Engineer: This site on glutamate 5-kinase mixes greasy side chains with acids and arginines, so a binder has to cover nonpolar surface while accommodating charges of both signs. The starting point is a helical minibinder of 63 residues.

The target sequence is MGLREELQADLAEAFNTDLADAVLAFIGEYLGPGVWDPVNETTTAQPATYTGRGVLSRYEDSRIDNINILVGDLRLTALANEVTDTPGVGHKITAPDLMDRAKQVVYLVKSVRADAASATYRIQLRKA

The starting binder is DEIVDLFEEAVDAMDEYEDDPDEFEEYADKKYLELDEDDEKGRIMIKFFKIFLLFWRVFKNEQ

In silico complex, binder last:
């Protein structure tokens, strides 16, 4: 049991308390490497899913360059130790709509970065 | 809403100083001077910076 694990617990507690009203659950999905089926002579894609919790927000206007970050793109900042797989470009993430928490929206992952301390993933989302 | 803004500011600061924890620490120290620990928002902001700075120092020492 290391200090990193204690700090991750402290951050999760902040998500449960200070940020509780803004935290949302999401489901990620992607197609994994194909598996060769020698009987049927086909390659079958391997779907994968994962879950996590994060805060969904808009990018600041100063960050929107209409080249890499478009109007309407959202940022999902997720606890890295709670995401059950690694998010990646091209994955789909299903999460509540920013305007209507009762509505689920499928987003396409446009970029993923871990912060320098590997405490959070910062995921750029665009409506599919 | 305002608490989300504080959280995002802390994460954005880490992104801006991604490879330089000493510059992040300097940024955090300047923010501490602006924040009031008796104020709830100030306490929360200081908490986020302390957590992230300690994460960085732990991660760097795990090399």
């Amino acid at each position: 049991m290391g200090l990193r694990e204690e700090l991750q617990a402290d951050l999760a507690e902040a998500f449960n308390t200070d940020l509780a009203d803004a935290v949302l659950a999401f489901i990620g999905e992607y197609l994994g490497p194909g598996v060769w089926d020698p009987v049927n002579e086909t390659t079958t894609a391997q779907p994968a899913t994962y879950t996590g919790r994060g805060v969904l927000s808009r990018y600041e206007d100063s960050r929107i360059d209409n080249i890499n970050i478009l109007v309407g793109d959202l940022r999902l900042t997720a606890l890295a130790n709670e995401v059950t797989d690694t998010p990646g470009v091209g994955h789909k993430i299903t999460a509540p709509d920013l305007m209507d928490r009762a509505k689920q929206v499928v987003y396409l992952v446009k970029s993923v970065r871990a912060d320098a301390a590997s405490a959070t993933y910062r995921i750029q989302l665009r409506k599919a | 809403d305002e608490i989300v803004d504080l959280f995002e500011e802390a994460v954005d600061a880490m992104d801006e100083y991604e490879d330089d924890p000493d510059e992040f620490e300097e940024y955090a120290d300047k923010k501490y001077l602006e924040l009031d620990e008796d104020d709830e928002k100030g306490r929360i902001m200081i908490k986020f910076f302390k957590i992230f700075l300690l994460f960085w120092r732990v991660f760097k020492n795990e090399q």

Analyst: Binder helix 1 crosses the target's arginine-bearing strands, while helix 3 lies along its leucine-rich first helix and a nearby loop. All structures and outcomes here are computed, with no measurement behind them. Each step edits the best design so far, called the reference.

Engineer: Does a binder with leucine in place of Ile44, aspartate in place of Phe48, alanine in place of Phe55 and histidine in place of Phe59 retain less affinity than the start?

Analyst: Yes, it is predicted to retain less, and it has no reliable placement. In helix 3, Phe48 had covered target Leu19, and Phe55 target Leu7, Leu11, Ala117 and Ala119. Losing that nonpolar cover probably hurts, though no edit is isolated.

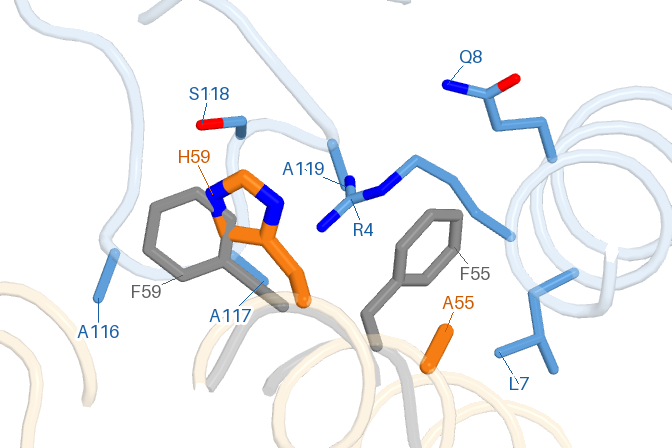
Alanine in place of Phe55 and histidine in place of Phe59, overlaid on the earlier pose near target Leu7 and Ala117, with old side chains gray, new ones orange and target residues blue. These views use one predicted model apiece and draw its polar contacts as dashes; a bond that most other predictions lack is treated as absent in the text.

Engineer: Does aspartate in place of Glu8, with asparagine in place of Asp12, make a stronger binder?

Analyst: No, an equivalent one in the prediction, so the start stays. On helix 1, Asp8 keeps the hydrogen bond to target Ser57 and the salt bridge to Arg75. Asn12 trades bridges with target Arg63 and Arg75 for a hydrogen bond to Arg75, apparently a tolerable exchange.

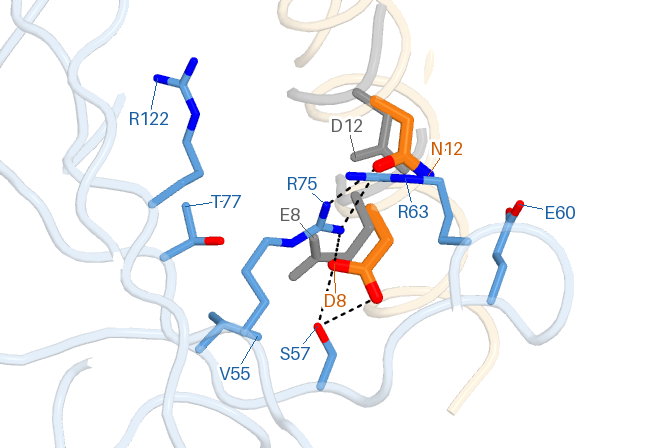
Aspartate in place of Glu8 and asparagine in place of Asp12, near target Ser57, Arg63 and Arg75.

Engineer: Is the binder poorer with glutamine in place of Val11 and arginine in place of Ile51?

Analyst: Yes, predicted poorer, with no dependable pose. Val11 had rested against target Arg122, and Ile51 against target Asp10 and Leu11. Longer, polar replacements may fit those spaces badly.

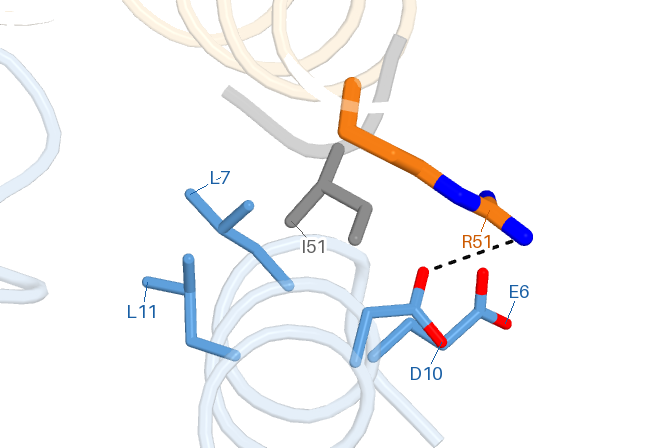
Arginine in place of Ile51, near target Asp10 and Leu11.

Engineer: Would it bind better or worse with methionine in place of both Glu8 and Phe55?

Analyst: Far better, by prediction, and this becomes the reference. Met8 replaces polar bonds to target Ser57 and Arg75 with packing against both. Met55 keeps target Leu7, Leu11 and Ala117 and exchanges Ala119 for Asp115, while binder Lys47 gains a bridge to target Glu13. Flexible nonpolar chains may seat the helices better, but the edits share the credit.

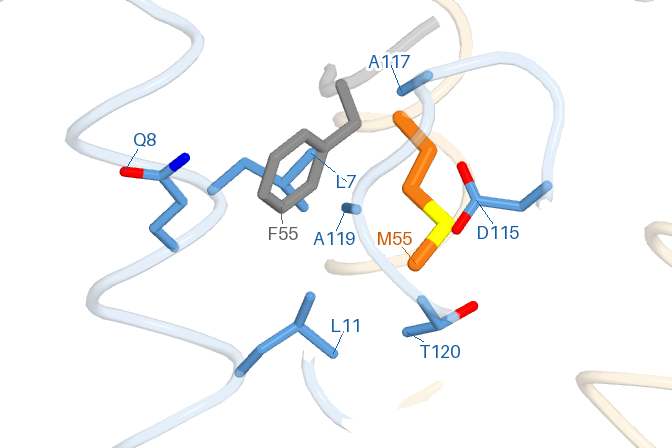
Methionine in place of Phe55, near target Leu7, Leu11, Asp115 and Ala117.

Engineer: What does leucine in place of Met55, with tyrosine in place of Phe59, do to the strength of the complex?

Analyst: It weakens the modelled complex. Leu55 holds only target Leu7, losing Leu11, Asp115 and Ala117, and Tyr59 shifts from target Ala116 to Arg4, Ala117 and Ser118. Bridges to target Arg63 and Glu13 also go. Branched leucine may lack methionine's reach.

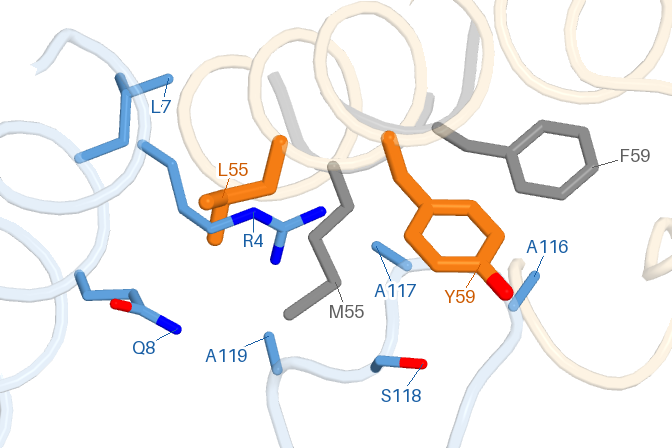
Leucine in place of Met55 and tyrosine in place of Phe59, near target Arg4, Leu7 and Ala117.

Engineer: I'm curious whether lysine in place of Arg57, with tyrosine in place of Phe59, leaves the target more firmly bound.

Analyst: Yes, more firmly in the prediction, and both edits carry forward. Lys57 only grazes target Leu3, where arginine had packed, and Tyr59 sits on target Ala116 as phenylalanine did. These contacts don't explain the gain, though the result points toward Leu55 as the previous step's problem.

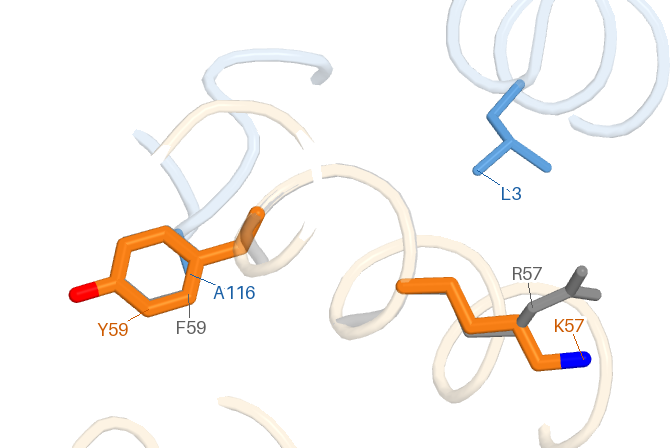
Lysine in place of Arg57 and tyrosine in place of Phe59, near target Leu3 and Ala116.

Engineer: Does glutamate in place of Asp15 leave less affinity?

Analyst: No, predicted affinity rises, making this the reference. Asp15 on helix 1 had bridged only to target Arg122, whereas Glu15 also reaches Arg63 and Arg75. The extra methylene plausibly carries the same charge deeper into the arginine cluster. Binder Met14 and Glu18 also pick up contacts with target Arg122.

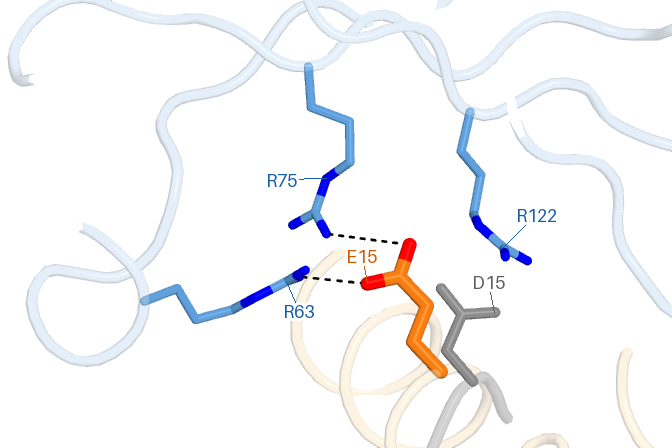
Glutamate in place of Asp15, near target Arg63, Arg75 and Arg122.

Engineer: Is binding stronger with methionine in place of Phe7, proline in place of Asp12, and phenylalanine in place of both Ile51 and Asn61?

Analyst: No, it is predicted far weaker, without a trustworthy pose. Phe7 had covered target Phe15, Leu19 and Thr77, while Ile51 and Asn61 lay along the target's first helix. Proline removes an arginine-pairing acid and may distort binder helix 1, but any of these edits could contribute.

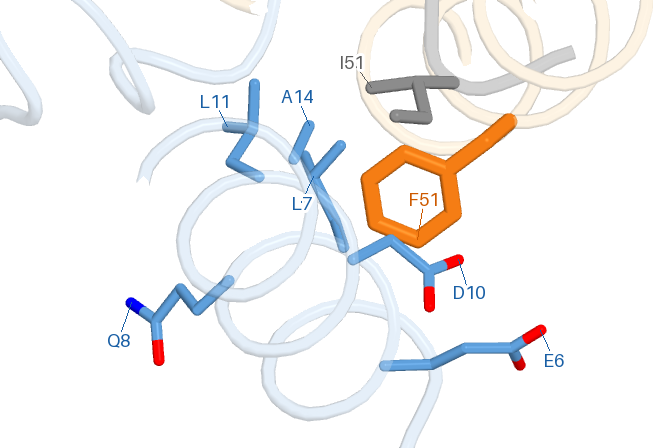
Phenylalanine in place of Ile51, overlaid on the earlier pose near target Asp10 and Leu11.

Engineer: Take serine in place of Met14, lysine in place of Glu26, proline in place of Glu37 and histidine in place of Met45. Is that a poorer binder?

Analyst: No, it is predicted better, and all four join the reference. Ser14 gives up packing on target Asp115 and scarcely meets Arg122. Binder positions 26, 37 and 45, in helix 2, a loop and helix 3, have no lasting target contact before or after. Binder Phe48 gains target Asp18, and binder Met55 trades target Leu11 for Ala116, but the contacts offer no clear explanation.

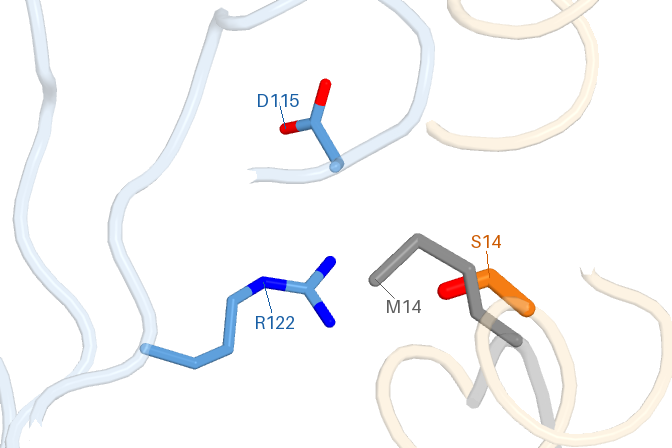
Serine in place of Met14, near target Asp115 and Arg122.

Engineer: What do glutamine in place of Met55 and asparagine in place of Glu62 do to the complex?

Analyst: They weaken it greatly in the prediction. Gln55 keeps target Leu7 and Asp115 but loses Ala116 and Ala117, and Asn62, at the end of helix 3, drops the bridge to target Arg4. Both an amide in a greasy spot and the missing charge could matter.

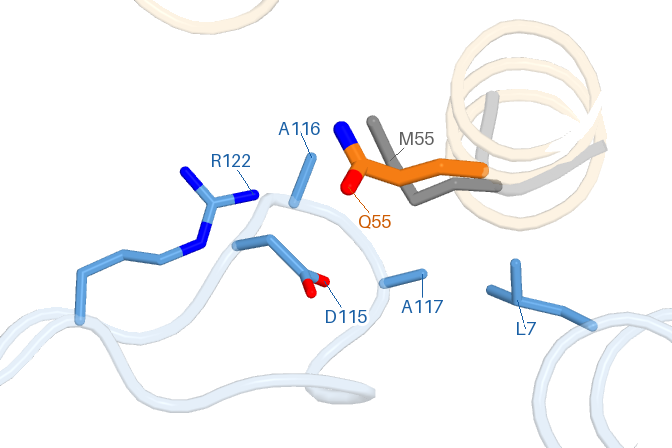
Glutamine in place of Met55, near target Leu7, Asp115, Ala116 and Ala117.

Engineer: Is the target held more firmly with arginine in place of Lys47?

Analyst: No, about as firmly, as computed, so lysine stays. Arg47 keeps the bridges to target Glu13 and Asp18, adding packing and a hydrogen bond to target Thr17. Positive charge may already supply what this acidic patch needs.

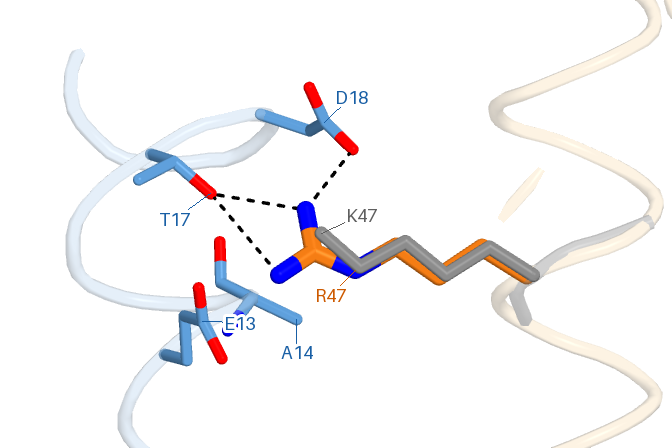
Arginine in place of Lys47, near target Glu13, Thr17 and Asp18.

Engineer: Does the variant with lysine in place of Glu15 and alanine in place of Phe48 retain less affinity?

Analyst: Yes, far less is predicted. Lys15 loses the bridges to the arginine cluster and sits near target Arg113, a like charge. Ala48 no longer reaches target Asp18 and Leu19, and binder Ile3 loses them too. Repulsion and lost packing probably both contribute.

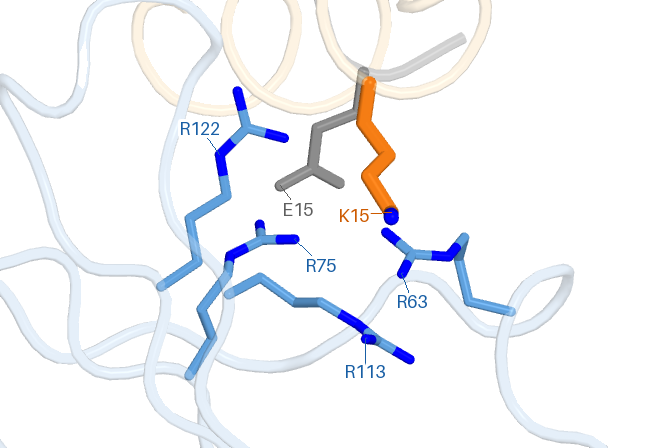
Lysine in place of Glu15, near target Arg63, Arg75, Arg113 and Arg122.

Engineer: Is the binder stronger with arginine in place of Glu18?

Analyst: No, it is modelled as equivalent and isn't kept. This loop residue swaps a bridge to target Arg113 for a like-charge approach, while binder Ser14 gains a hydrogen bond to target Arg122. Perhaps a loop accommodates charge reversal fairly easily.

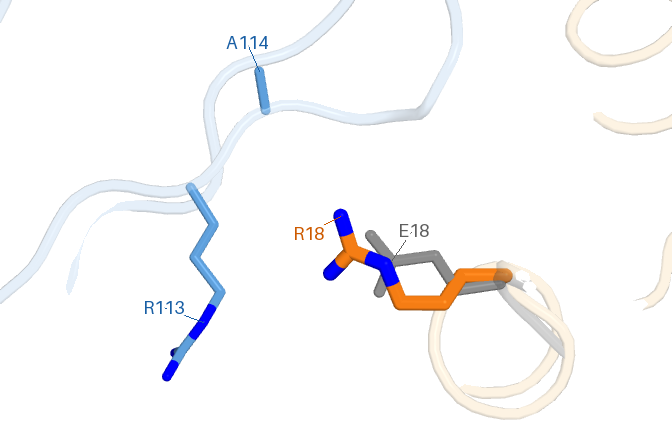
Arginine in place of Glu18, near target Arg113 and Ala114.

Engineer: Does leucine in place of Ile44 make a poorer binder?

Analyst: No, predicted binding is about the same, and isoleucine stays. Either isomer rests against target Asp18, which suggests that the first step's loss came from its other edits.

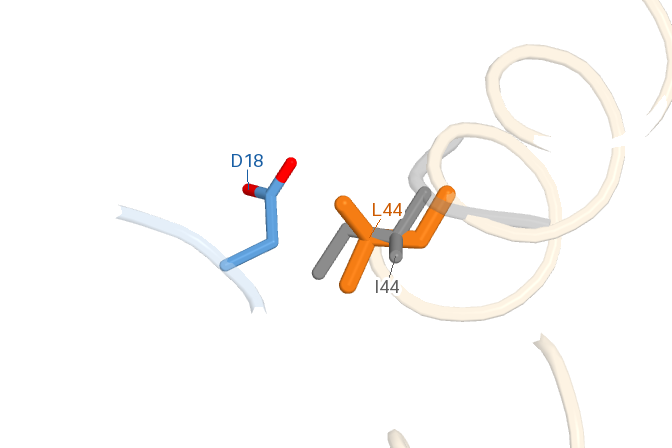
Leucine in place of Ile44, beside target Asp18.

Engineer: Would binding be better or worse with lysine in place of Glu62?

Analyst: Far worse, the prediction says. The bridge to target Arg4 disappears, Lys62 finds no stable partner, and binder Val11 leaves target Arg122. This edit comes alone, so it is good evidence that an acid suits this position much better than a base.

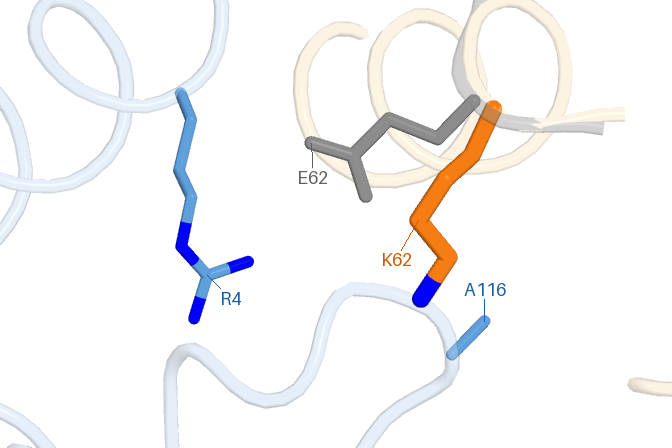
Lysine in place of Glu62, near target Arg4 and Ala116.

Engineer: How do isoleucine in place of Val11 and glutamine in place of Ser14 affect the complex?

Analyst: Its predicted strength hardly changes, so the reference stands. Position 11 moves from target Arg122 to Thr77, while Gln14 hydrogen-bonds to that arginine, which serine only brushed. Gains and losses may cancel.

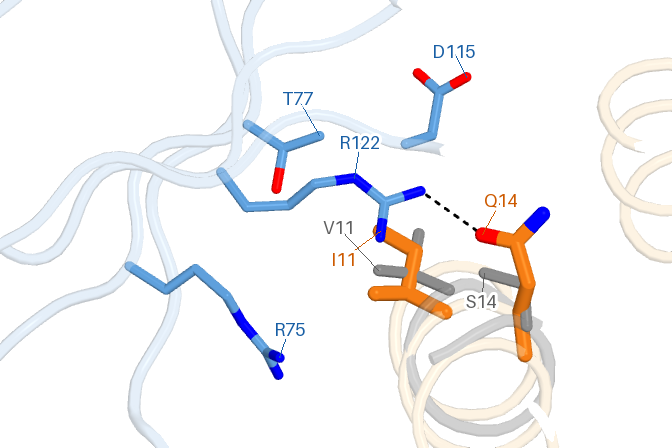
Isoleucine in place of Val11 and glutamine in place of Ser14, near target Thr77 and Arg122.

Engineer: I wonder whether alanine in place of Ile3, with glycine in place of Ser14, holds the target more firmly.

Analyst: No, much less firmly in the model. Ala3, early in helix 1, hardly reaches target Asp18 and Leu19, which isoleucine covered. Gly14 loses a marginal contact and may loosen the helix, and binder Met55 slips off target Ala116 and Ala117. Either edit could be responsible.

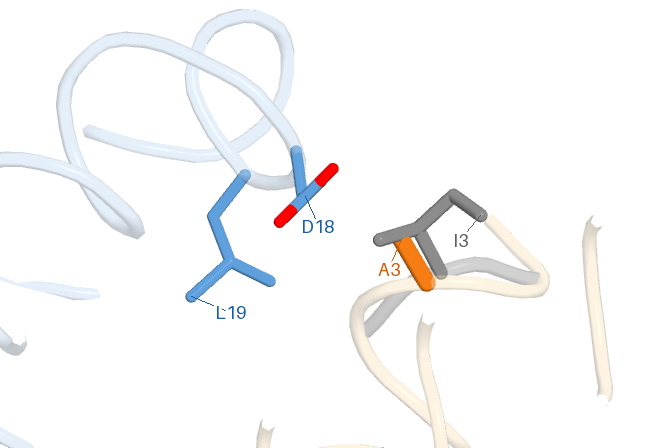
Alanine in place of Ile3, near target Asp18 and Leu19.

Engineer: Is less affinity retained with tyrosine in place of Phe48 and isoleucine in place of Val58?

Analyst: Yes, computed affinity falls sharply. Tyr48 stays on target Leu19 and hydrogen-bonds to Asp18, and Ile58 keeps valine's target partners, Leu3, Arg4, Leu7 and Ala117. Target Leu3 passes from binder Asn61 to Leu54. The contacts explain little, although added bulk may crowd a snug fit.

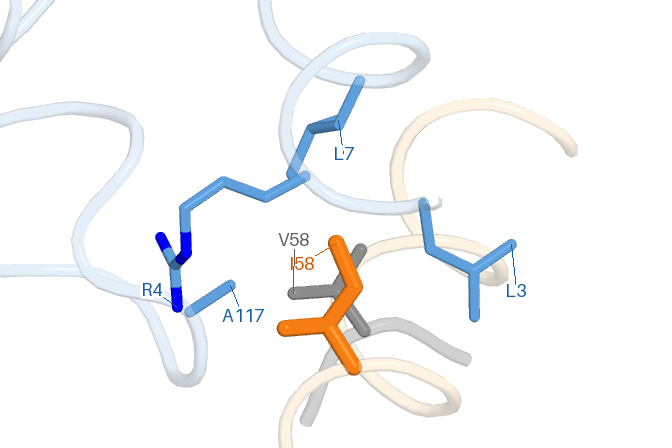
Isoleucine in place of Val58, near target Leu3, Arg4, Leu7 and Ala117.

Engineer: Does glutamine in place of Asp12, with arginine in place of Met55, give a stronger binder?

Analyst: No, a far weaker one is predicted. Gln12 leans on target Glu60 and loses the bridges to Arg63 and Arg75. Arg55 loses target Ala116 and brings positive charge near Arg122. An amide was tolerated at position 12 earlier, so Arg55 is the likelier cause.

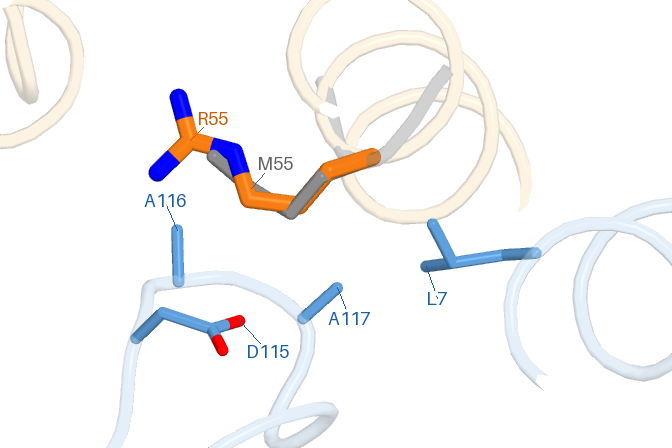
Arginine in place of Met55, near target Leu7, Asp115, Ala116 and Ala117.

Engineer: Which design is best overall?

Analyst: The reference formed when Ser14, Lys26, Pro37 and His45 joined Met8, Glu15, Met55, Lys57 and Tyr59. It is predicted to bind far better than the start, with a confidently modelled interface.

Its sequence is DEIVDLFMEAVDASEEYEDDPDEFEKYADKKYLELDPDDEKGRIHIKFFKIFLLMWKVYKNEQ

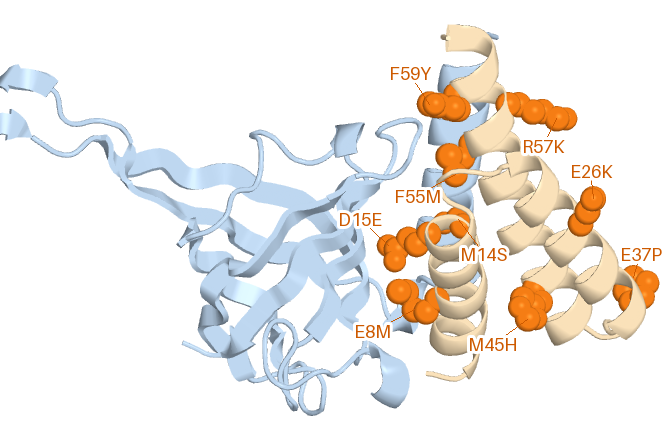
The whole final complex, with the target pale blue, the binder pale orange and side chains that differ from the start as orange spheres.

Engineer: What does this target want from a binder?

Analyst: The predictions favor a nonpolar core flanked by matched charges. Binder Ile3, Phe7 and Phe48 cover the area around target Leu19, while binder Ile51, Met55 and Val58 follow the target's leucine-rich helix. Flexible methionines are favored at binder positions 8 and 55, though they arrive together, and most evidence about the core comes from combined edits.

The clearest single-edit preferences are for glutamate at binder position 15, long enough to reach target Arg63, Arg75 and Arg122, and at position 62, facing target Arg4. Either lysine or arginine serves at position 47, and positions 18 and 44 tolerate the replacements tried.

The predictions disfavor designs with positive charge at binder positions 15, 55 or 62, a shorter or polar residue at 55, alanine at 3 or 48, or proline or glycine within helix 1. Extra bulk at 48, 51 and 58 also warrants caution, and added contacts alone do not ensure better predicted binding.